# Nanobody design against a bacterial DUF3303 domain-containing protein

Target sequence: MQFMLTWTLHPETFEEALQYFSQLTPEDDREQLGESVTLVGRWNDLVSRTGVAILESDDVSAVNDFCLKWTNVCDMKITPVMNDEKVRALGKSRS

Starting nanobody, numbered sequentially rather than by an antibody scheme: QVQLQESGGGLVQPGGSLRLSCAASGTSEASLYLGWYRQAPGKERELVASILKNGKTNYAESVEGRFTISRDNVKNTLYLQMNSLKPEDTAMYYCRDLFRGSWGQGTQVTVSS

The two are predicted to dock like this:
Amino acid sequence: MQFMLTWTLHPETFEEALQYFSQLTPEDDREQLGESVTLVGRWNDLVSRTGVAILESDDVSAVNDFCLKWTNVCDMKITPVMNDEKVRALGKSRS
Amino acid sequence: QVQLQESGGGLVQPGGSLRLSCAASGTSEASLYLGWYRQAPGKERELVASILKNGKTNYAESVEGRFTISRDNVKNTLYLQMNSLKPEDTAMYYCRDLFRGSWGQGTQVTVSS
């Protein structure tokens, strides 16, 4: 199951959050996400202090647990999403 | 609210050592990003060292090799081991939770002969 993460970093802690993230490696990302959550992709818009990521997991509690680590420095939204394959399959089943 | 309490400051001679401690209360969850700052008279507060929850550290150039930051995530405590102290290290030292923006009240370190 896929989730779209969107966030806005708080201005007062933006520099601290950027410095924290800059010290992390892809290995650190995998460790923070845990074995049940996979990062499909992540993009940051530093000018607007926003970003988006796609996570894959069958464990919504694990997705939320990861996000709760960050809520002191950003406002986050988790949205269930479907890739093209699943959308097309759903569309065919409705006909 | 997270509350931070420093201890371990004092007067020490050049070349001496001190160990600062910072206890966090008001939360059971260990902070993702902690640091020590210092402020000398007439100067701006500066980052001395920082440490991530996973143990990765970063040091100001002026203290690298002399200071060691560490943390105990179970006790929710941050430490700064300061060795080979110099008069230039004289400052008020502050513990900070960088993600929560919280500051301690400070502990004075004075290095004087």

All structures and effects on binding described here came from computation, not from experiments.

## The three CDR loops

The first candidate carried L98P in CDR3, where leucine lay against target Glu16. Predicted binding was essentially unchanged, and the starting sequence remained the best design so far. Proline kept that contact and binder Arg96 added packing against the same glutamate, apparently for no net benefit.

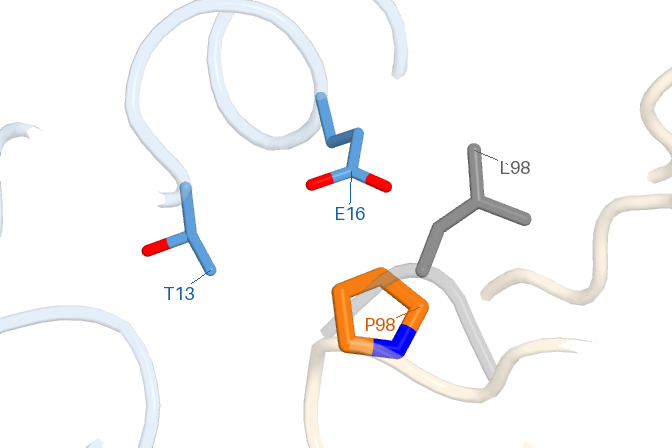
L98P beside target Thr13 and Glu16, with the old side chain gray, the new one orange and target residues blue. These views use one predicted model apiece and draw its polar contacts as dashes; only those that persist from model to model count as bonds in the text.

Y33F and F99D came together. In CDR1, Tyr33 touched target Glu16 and Tyr20 and hydrogen-bonded to Gln23; in CDR3, Phe99 rested on target Ala17, Tyr20, Trp70 and Val73. The candidate was a far poorer predicted binder and could not be placed reliably on the target. Either losing a hydroxyl or putting charge on a nonpolar patch could have been responsible.

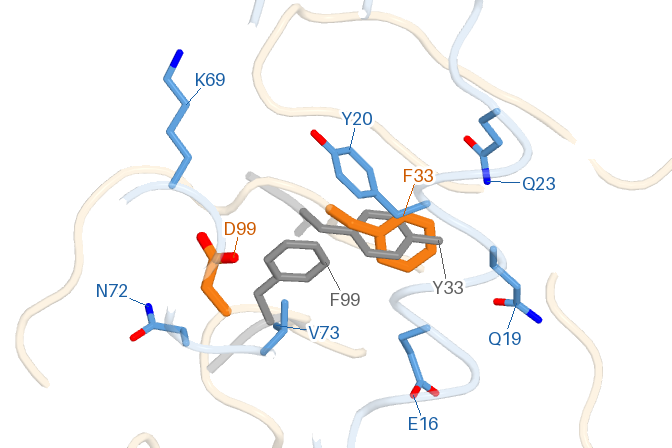
Y33F and F99D among target residues including Glu16, Tyr20, Gln23 and Val73.

L52F enlarged a CDR2 leucine that met target Tyr20 and Gln23, while G101P replaced a CDR3 glycine with no stable contact. The pair performed about the same in silico and was not kept. Binder Phe52 additionally reached target Leu24, and binder Pro101 met target Thr13, so extra contacts alone did not ensure a gain.

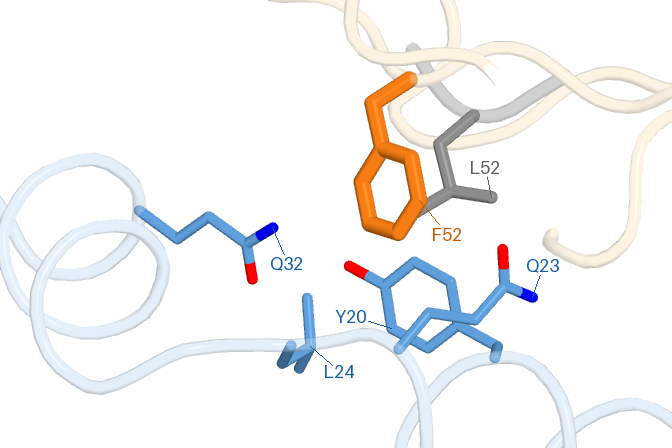
L52F with target Tyr20, Gln23, Leu24 and Gln32.

Y33N put a small amide in place of the tyrosine spanning target Glu16, Tyr20 and Gln23. By the model, this candidate was much less likely to bind. No dependable binding arrangement emerged, probably because asparagine could supply neither the ring's broad surface nor its reach.

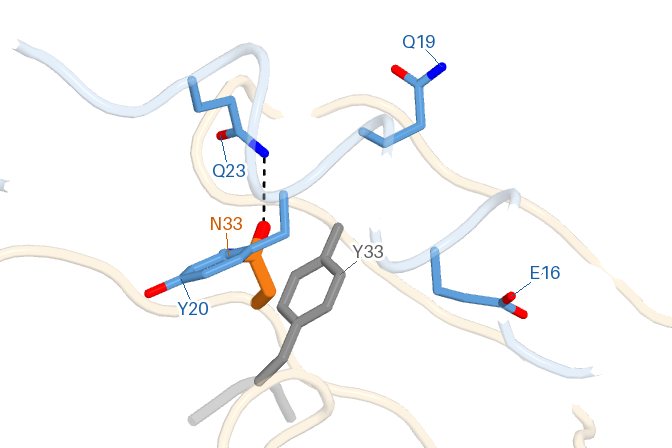
Y33N with target Glu16, Gln19, Tyr20 and Gln23.

T57N and L98Q changed a CDR2 threonine that grazed target Gln23 and the leucine beside target Glu16. The predicted effect was strongly negative, leaving the nanobody's position uncertain. Losing nonpolar surface in CDR3 may have hurt, but the two changes were not separated.

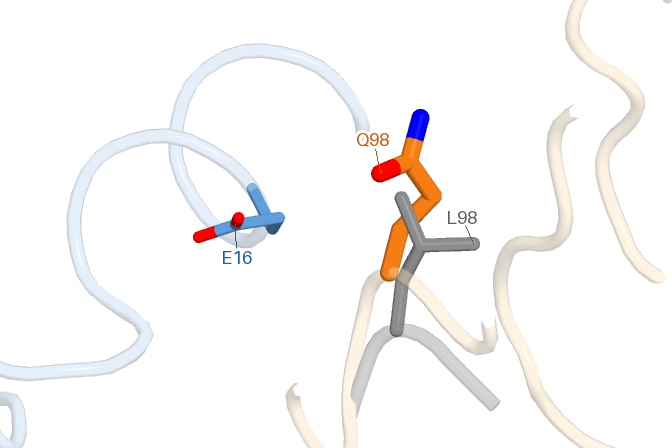
L98Q beside target Glu16.

Next, K56R was paired with F99D. In CDR2, Lys56 formed a salt bridge with target Asp28 and a hydrogen bond to the Gln23 backbone; binder Phe99 covered the patch around target Trp70. The candidate underperformed badly in silico, with no trustworthy placement. Since arginine retains the positive charge, the aspartate was the likelier cause, though it was never tried alone.

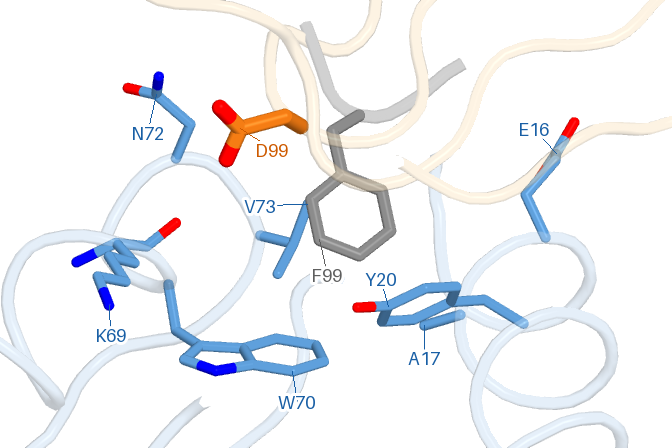
F99D with target residues including Ala17, Tyr20, Trp70 and Val73.

L32I shifted the branch point of a CDR1 side chain touching target Tyr20 and Lys69. The predicted effect was neutral, and the change was not adopted. Isoleucine met the same residues, as might be expected from its similar size and chemistry.

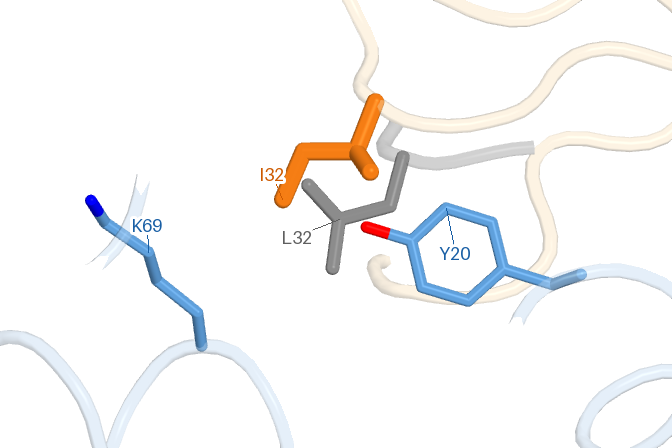
L32I with target Tyr20 and Lys69.

## The target surface around Ala17, Trp70 and Val73

F99Q replaced the ring lying on target Ala17, Tyr20, Trp70 and Val73 with an amide. The result was a poorer predicted binder. Glutamine contacted target Lys69 and Trp70 and hydrogen-bonded to the Lys69 backbone, which apparently did not repay the lost nonpolar packing.

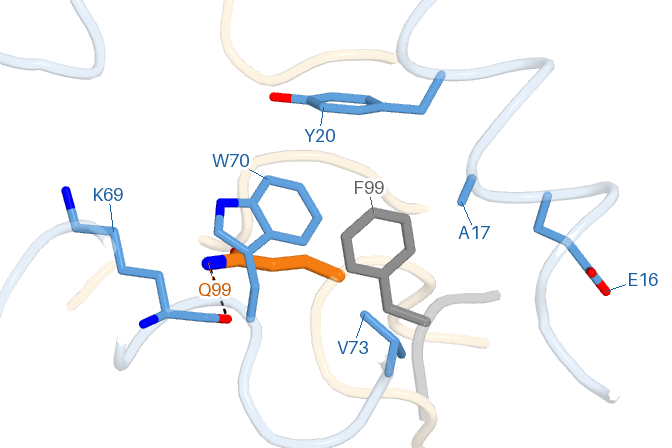
F99Q with target residues including Tyr20, Lys69, Trp70 and Val73.

L52H and L98Y exchanged two leucines for polar aromatics, the first at target Tyr20 and Gln23, the second at target Glu16. The model rated this candidate far less likely to bind. It gave no reliable complex, so contacts could not show which change was at fault.

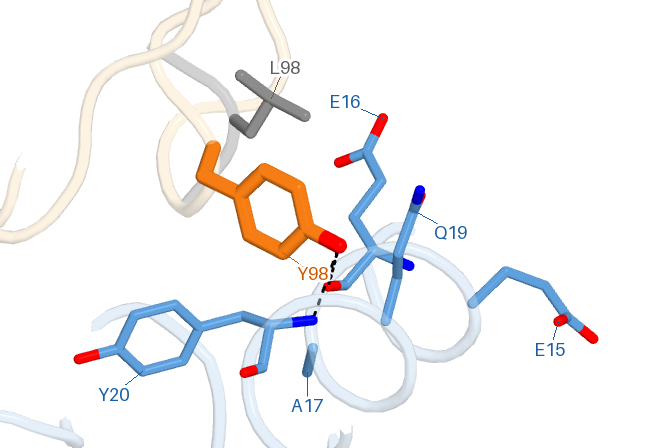
L98Y with target Glu15, Glu16, Ala17, Gln19 and Tyr20.

L98F placed a plain aromatic ring where leucine touched only target Glu16. This was a far better predicted binder and became the best design so far. Binder Phe98 contacted target Glu16, Ala17 and Val73, and binder Ser50 gained a hydrogen bond to target Gln23. The ring probably covered the nonpolar patch more fully, outweighing losses elsewhere, including binder Phe99's contact with target Val73.

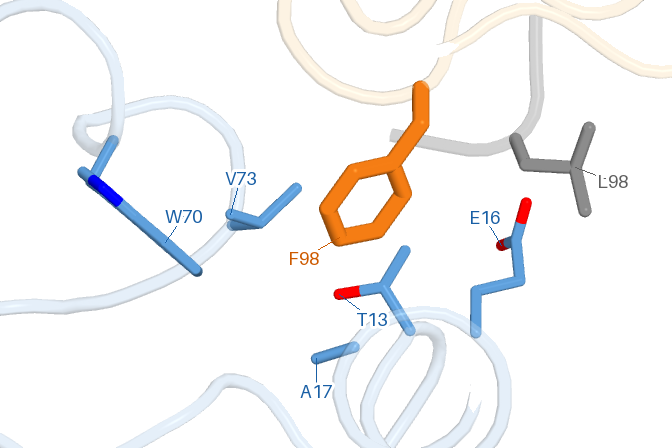
L98F with target Thr13, Glu16, Ala17, Trp70 and Val73.

F98V then swapped that ring, resting on target Glu16, Ala17 and Val73, for a short branched side chain. The predicted effect was large and negative. Valine reached only target Glu16, and binder Tyr33 and Ser50 lost their hydrogen bonds to target Gln23. Hydrophobicity without reach seemed insufficient.

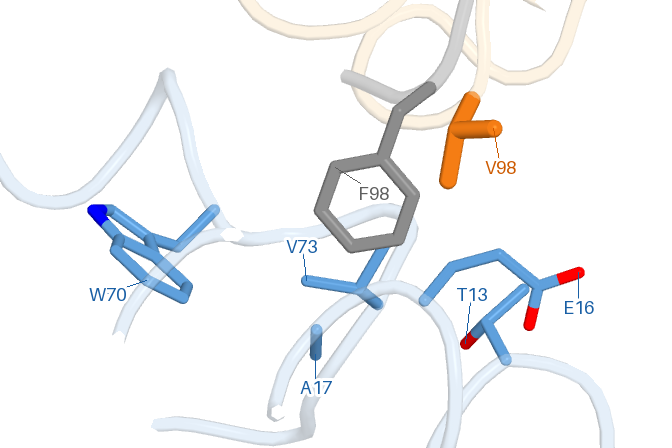
F98V with target Thr13, Glu16, Ala17, Trp70 and Val73.

## The target stretch from Lys69 to Val73

L32I returned alongside G101N. At this stage binder Leu32 touched target Lys69, and binder Gly101 only brushed target Asn72. The candidate outperformed the best design so far in silico, and both changes were carried forward with L98F. Isoleucine kept the lysine contact, while asparagine settled against target Val73. The earlier neutral result for L32I pointed toward G101N as the source, although that comparison preceded L98F.

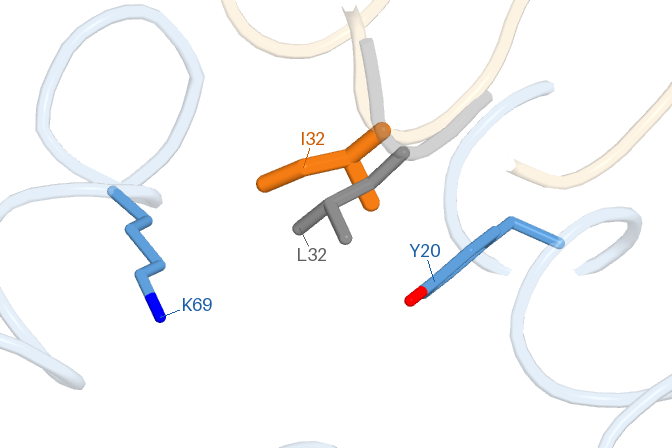
L32I beside target Tyr20 and Lys69.

F99I and R100N altered neighbors in CDR3. Binder Phe99 lay against target Tyr20 and Trp70, its backbone hydrogen-bonded to target Asn72, which binder Arg100 scarcely reached. By the model, binding became less likely. Isoleucine contacted target Lys69 and Trp70 but lost Tyr20 and the backbone bond, and asparagine remained peripheral. This suggested that the missing ring mattered more, consistent with F99Q.

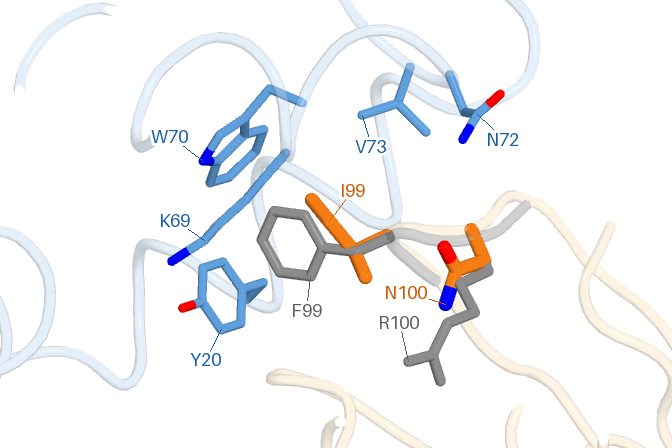
F99I and R100N with target Tyr20, Lys69, Trp70, Asn72 and Val73.

## The target helix from Glu16 to Gln23

Y33S shortened the residue that leaned on target Tyr20 and hydrogen-bonded to Gln23. It gave a much poorer predicted binder with no well-defined placement. Serine's hydroxyl presumably sat too close to the backbone to stand in for tyrosine's, and the ring's packing was gone.

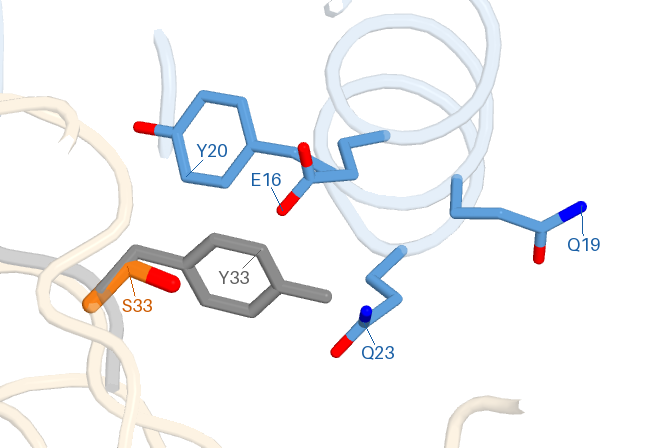
Y33S laid onto the earlier design's pose, with target Glu16, Gln19, Tyr20 and Gln23.

I32V and Y33K changed the isoleucine at target Lys69 and the tyrosine at target Tyr20 and Gln23. In silico, the pair underperformed severely, and the model could not settle on a complex. Given Y33N and Y33S, losing the tyrosine was probably enough to explain this.

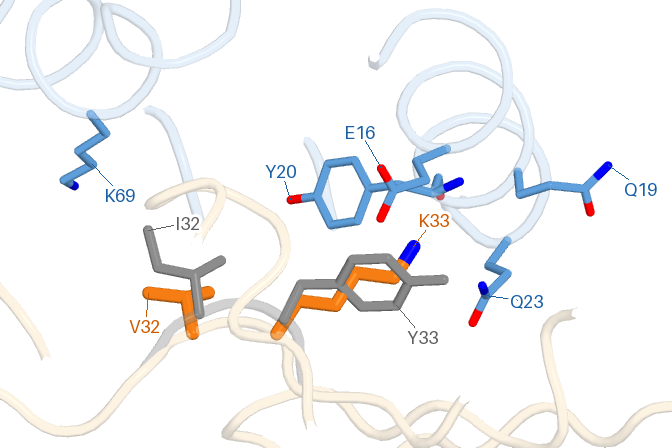
I32V and Y33K laid onto the earlier design's pose, with target residues including Tyr20, Gln23 and Lys69.

L52M replaced the leucine touching target Tyr20, while N101G removed the side chain touching target Val73. The predicted effect was negative. Methionine spread across target Tyr20, Gln23 and Leu24, but glycine only skimmed target Asn72. This fitted a useful role for binder Asn101, without excluding a cost from methionine.

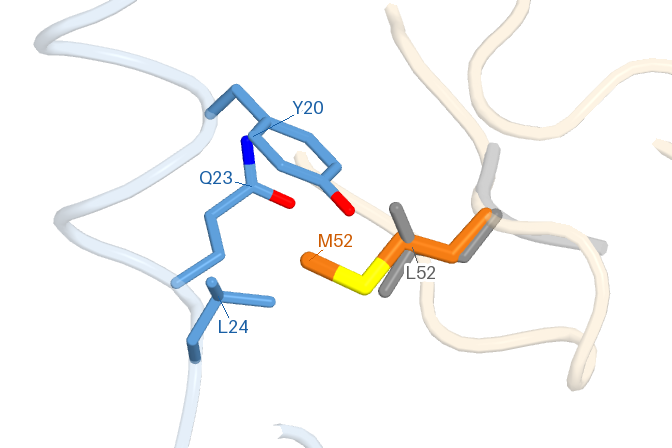
L52M with target Tyr20, Gln23 and Leu24.

F98M substituted a flexible chain for the ring that by now contacted target Glu16, Ala17, Trp70 and Val73. The candidate was a poorer predicted binder. Methionine retained only target Glu16, and hydrogen bonds from binder Tyr37 to target Glu16 and binder Ser50 to target Gln23 disappeared. The flat ring seemed both to fill the patch and to help seat these polar contacts.

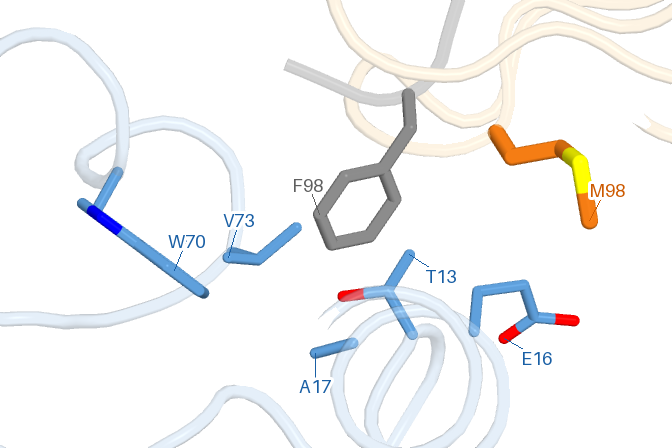
F98M with target Thr13, Glu16, Ala17, Trp70 and Val73.

## The whole interface

The best design overall carried L32I, L98F and G101N. It was a far better predicted binder than the start, with a confidently modelled interface.

Final sequence: QVQLQESGGGLVQPGGSLRLSCAASGTSEASIYLGWYRQAPGKERELVASILKNGKTNYAESVEGRFTISRDNVKNTLYLQMNSLKPEDTAMYYCRDFFRNSWGQGTQVTVSS

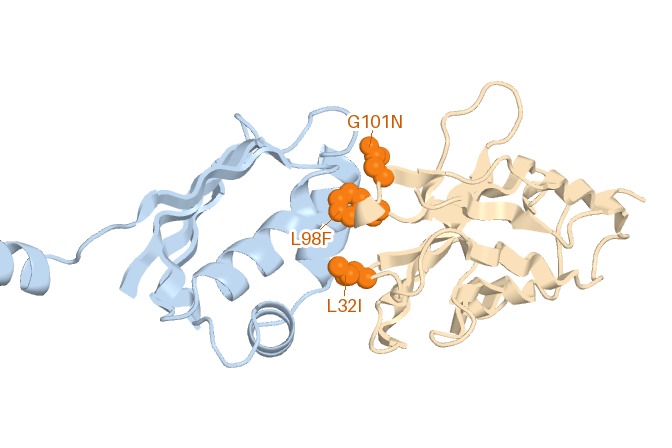
The final complex, with the target pale blue, the binder pale orange and side chains differing from the start as orange spheres.

The predictions favored an aromatic core on the binder: Phe98 over target Glu16, Ala17, Trp70 and Val73; Phe99 against target Tyr20 and Trp70; and Tyr33 against target Tyr20, with a hydrogen bond to Gln23. Around it, binder position 32 accepted leucine or isoleucine beside target Lys69, nonpolar Leu52 met target Tyr20, and Asn101 appeared useful at target Val73.

Polar contacts completed the modelled site, though none was probed alone. Binder Arg96 and Lys56 formed salt bridges with target Glu16 and Asp28, respectively, while framework Tyr37 hydrogen-bonded to target Glu16, and CDR2's Ser50 and Asn58 engaged target Gln23.

The predictions argued against replacing any of the three core rings with an aliphatic, small polar or charged side chain, even where the replacement offered a new hydrogen bond.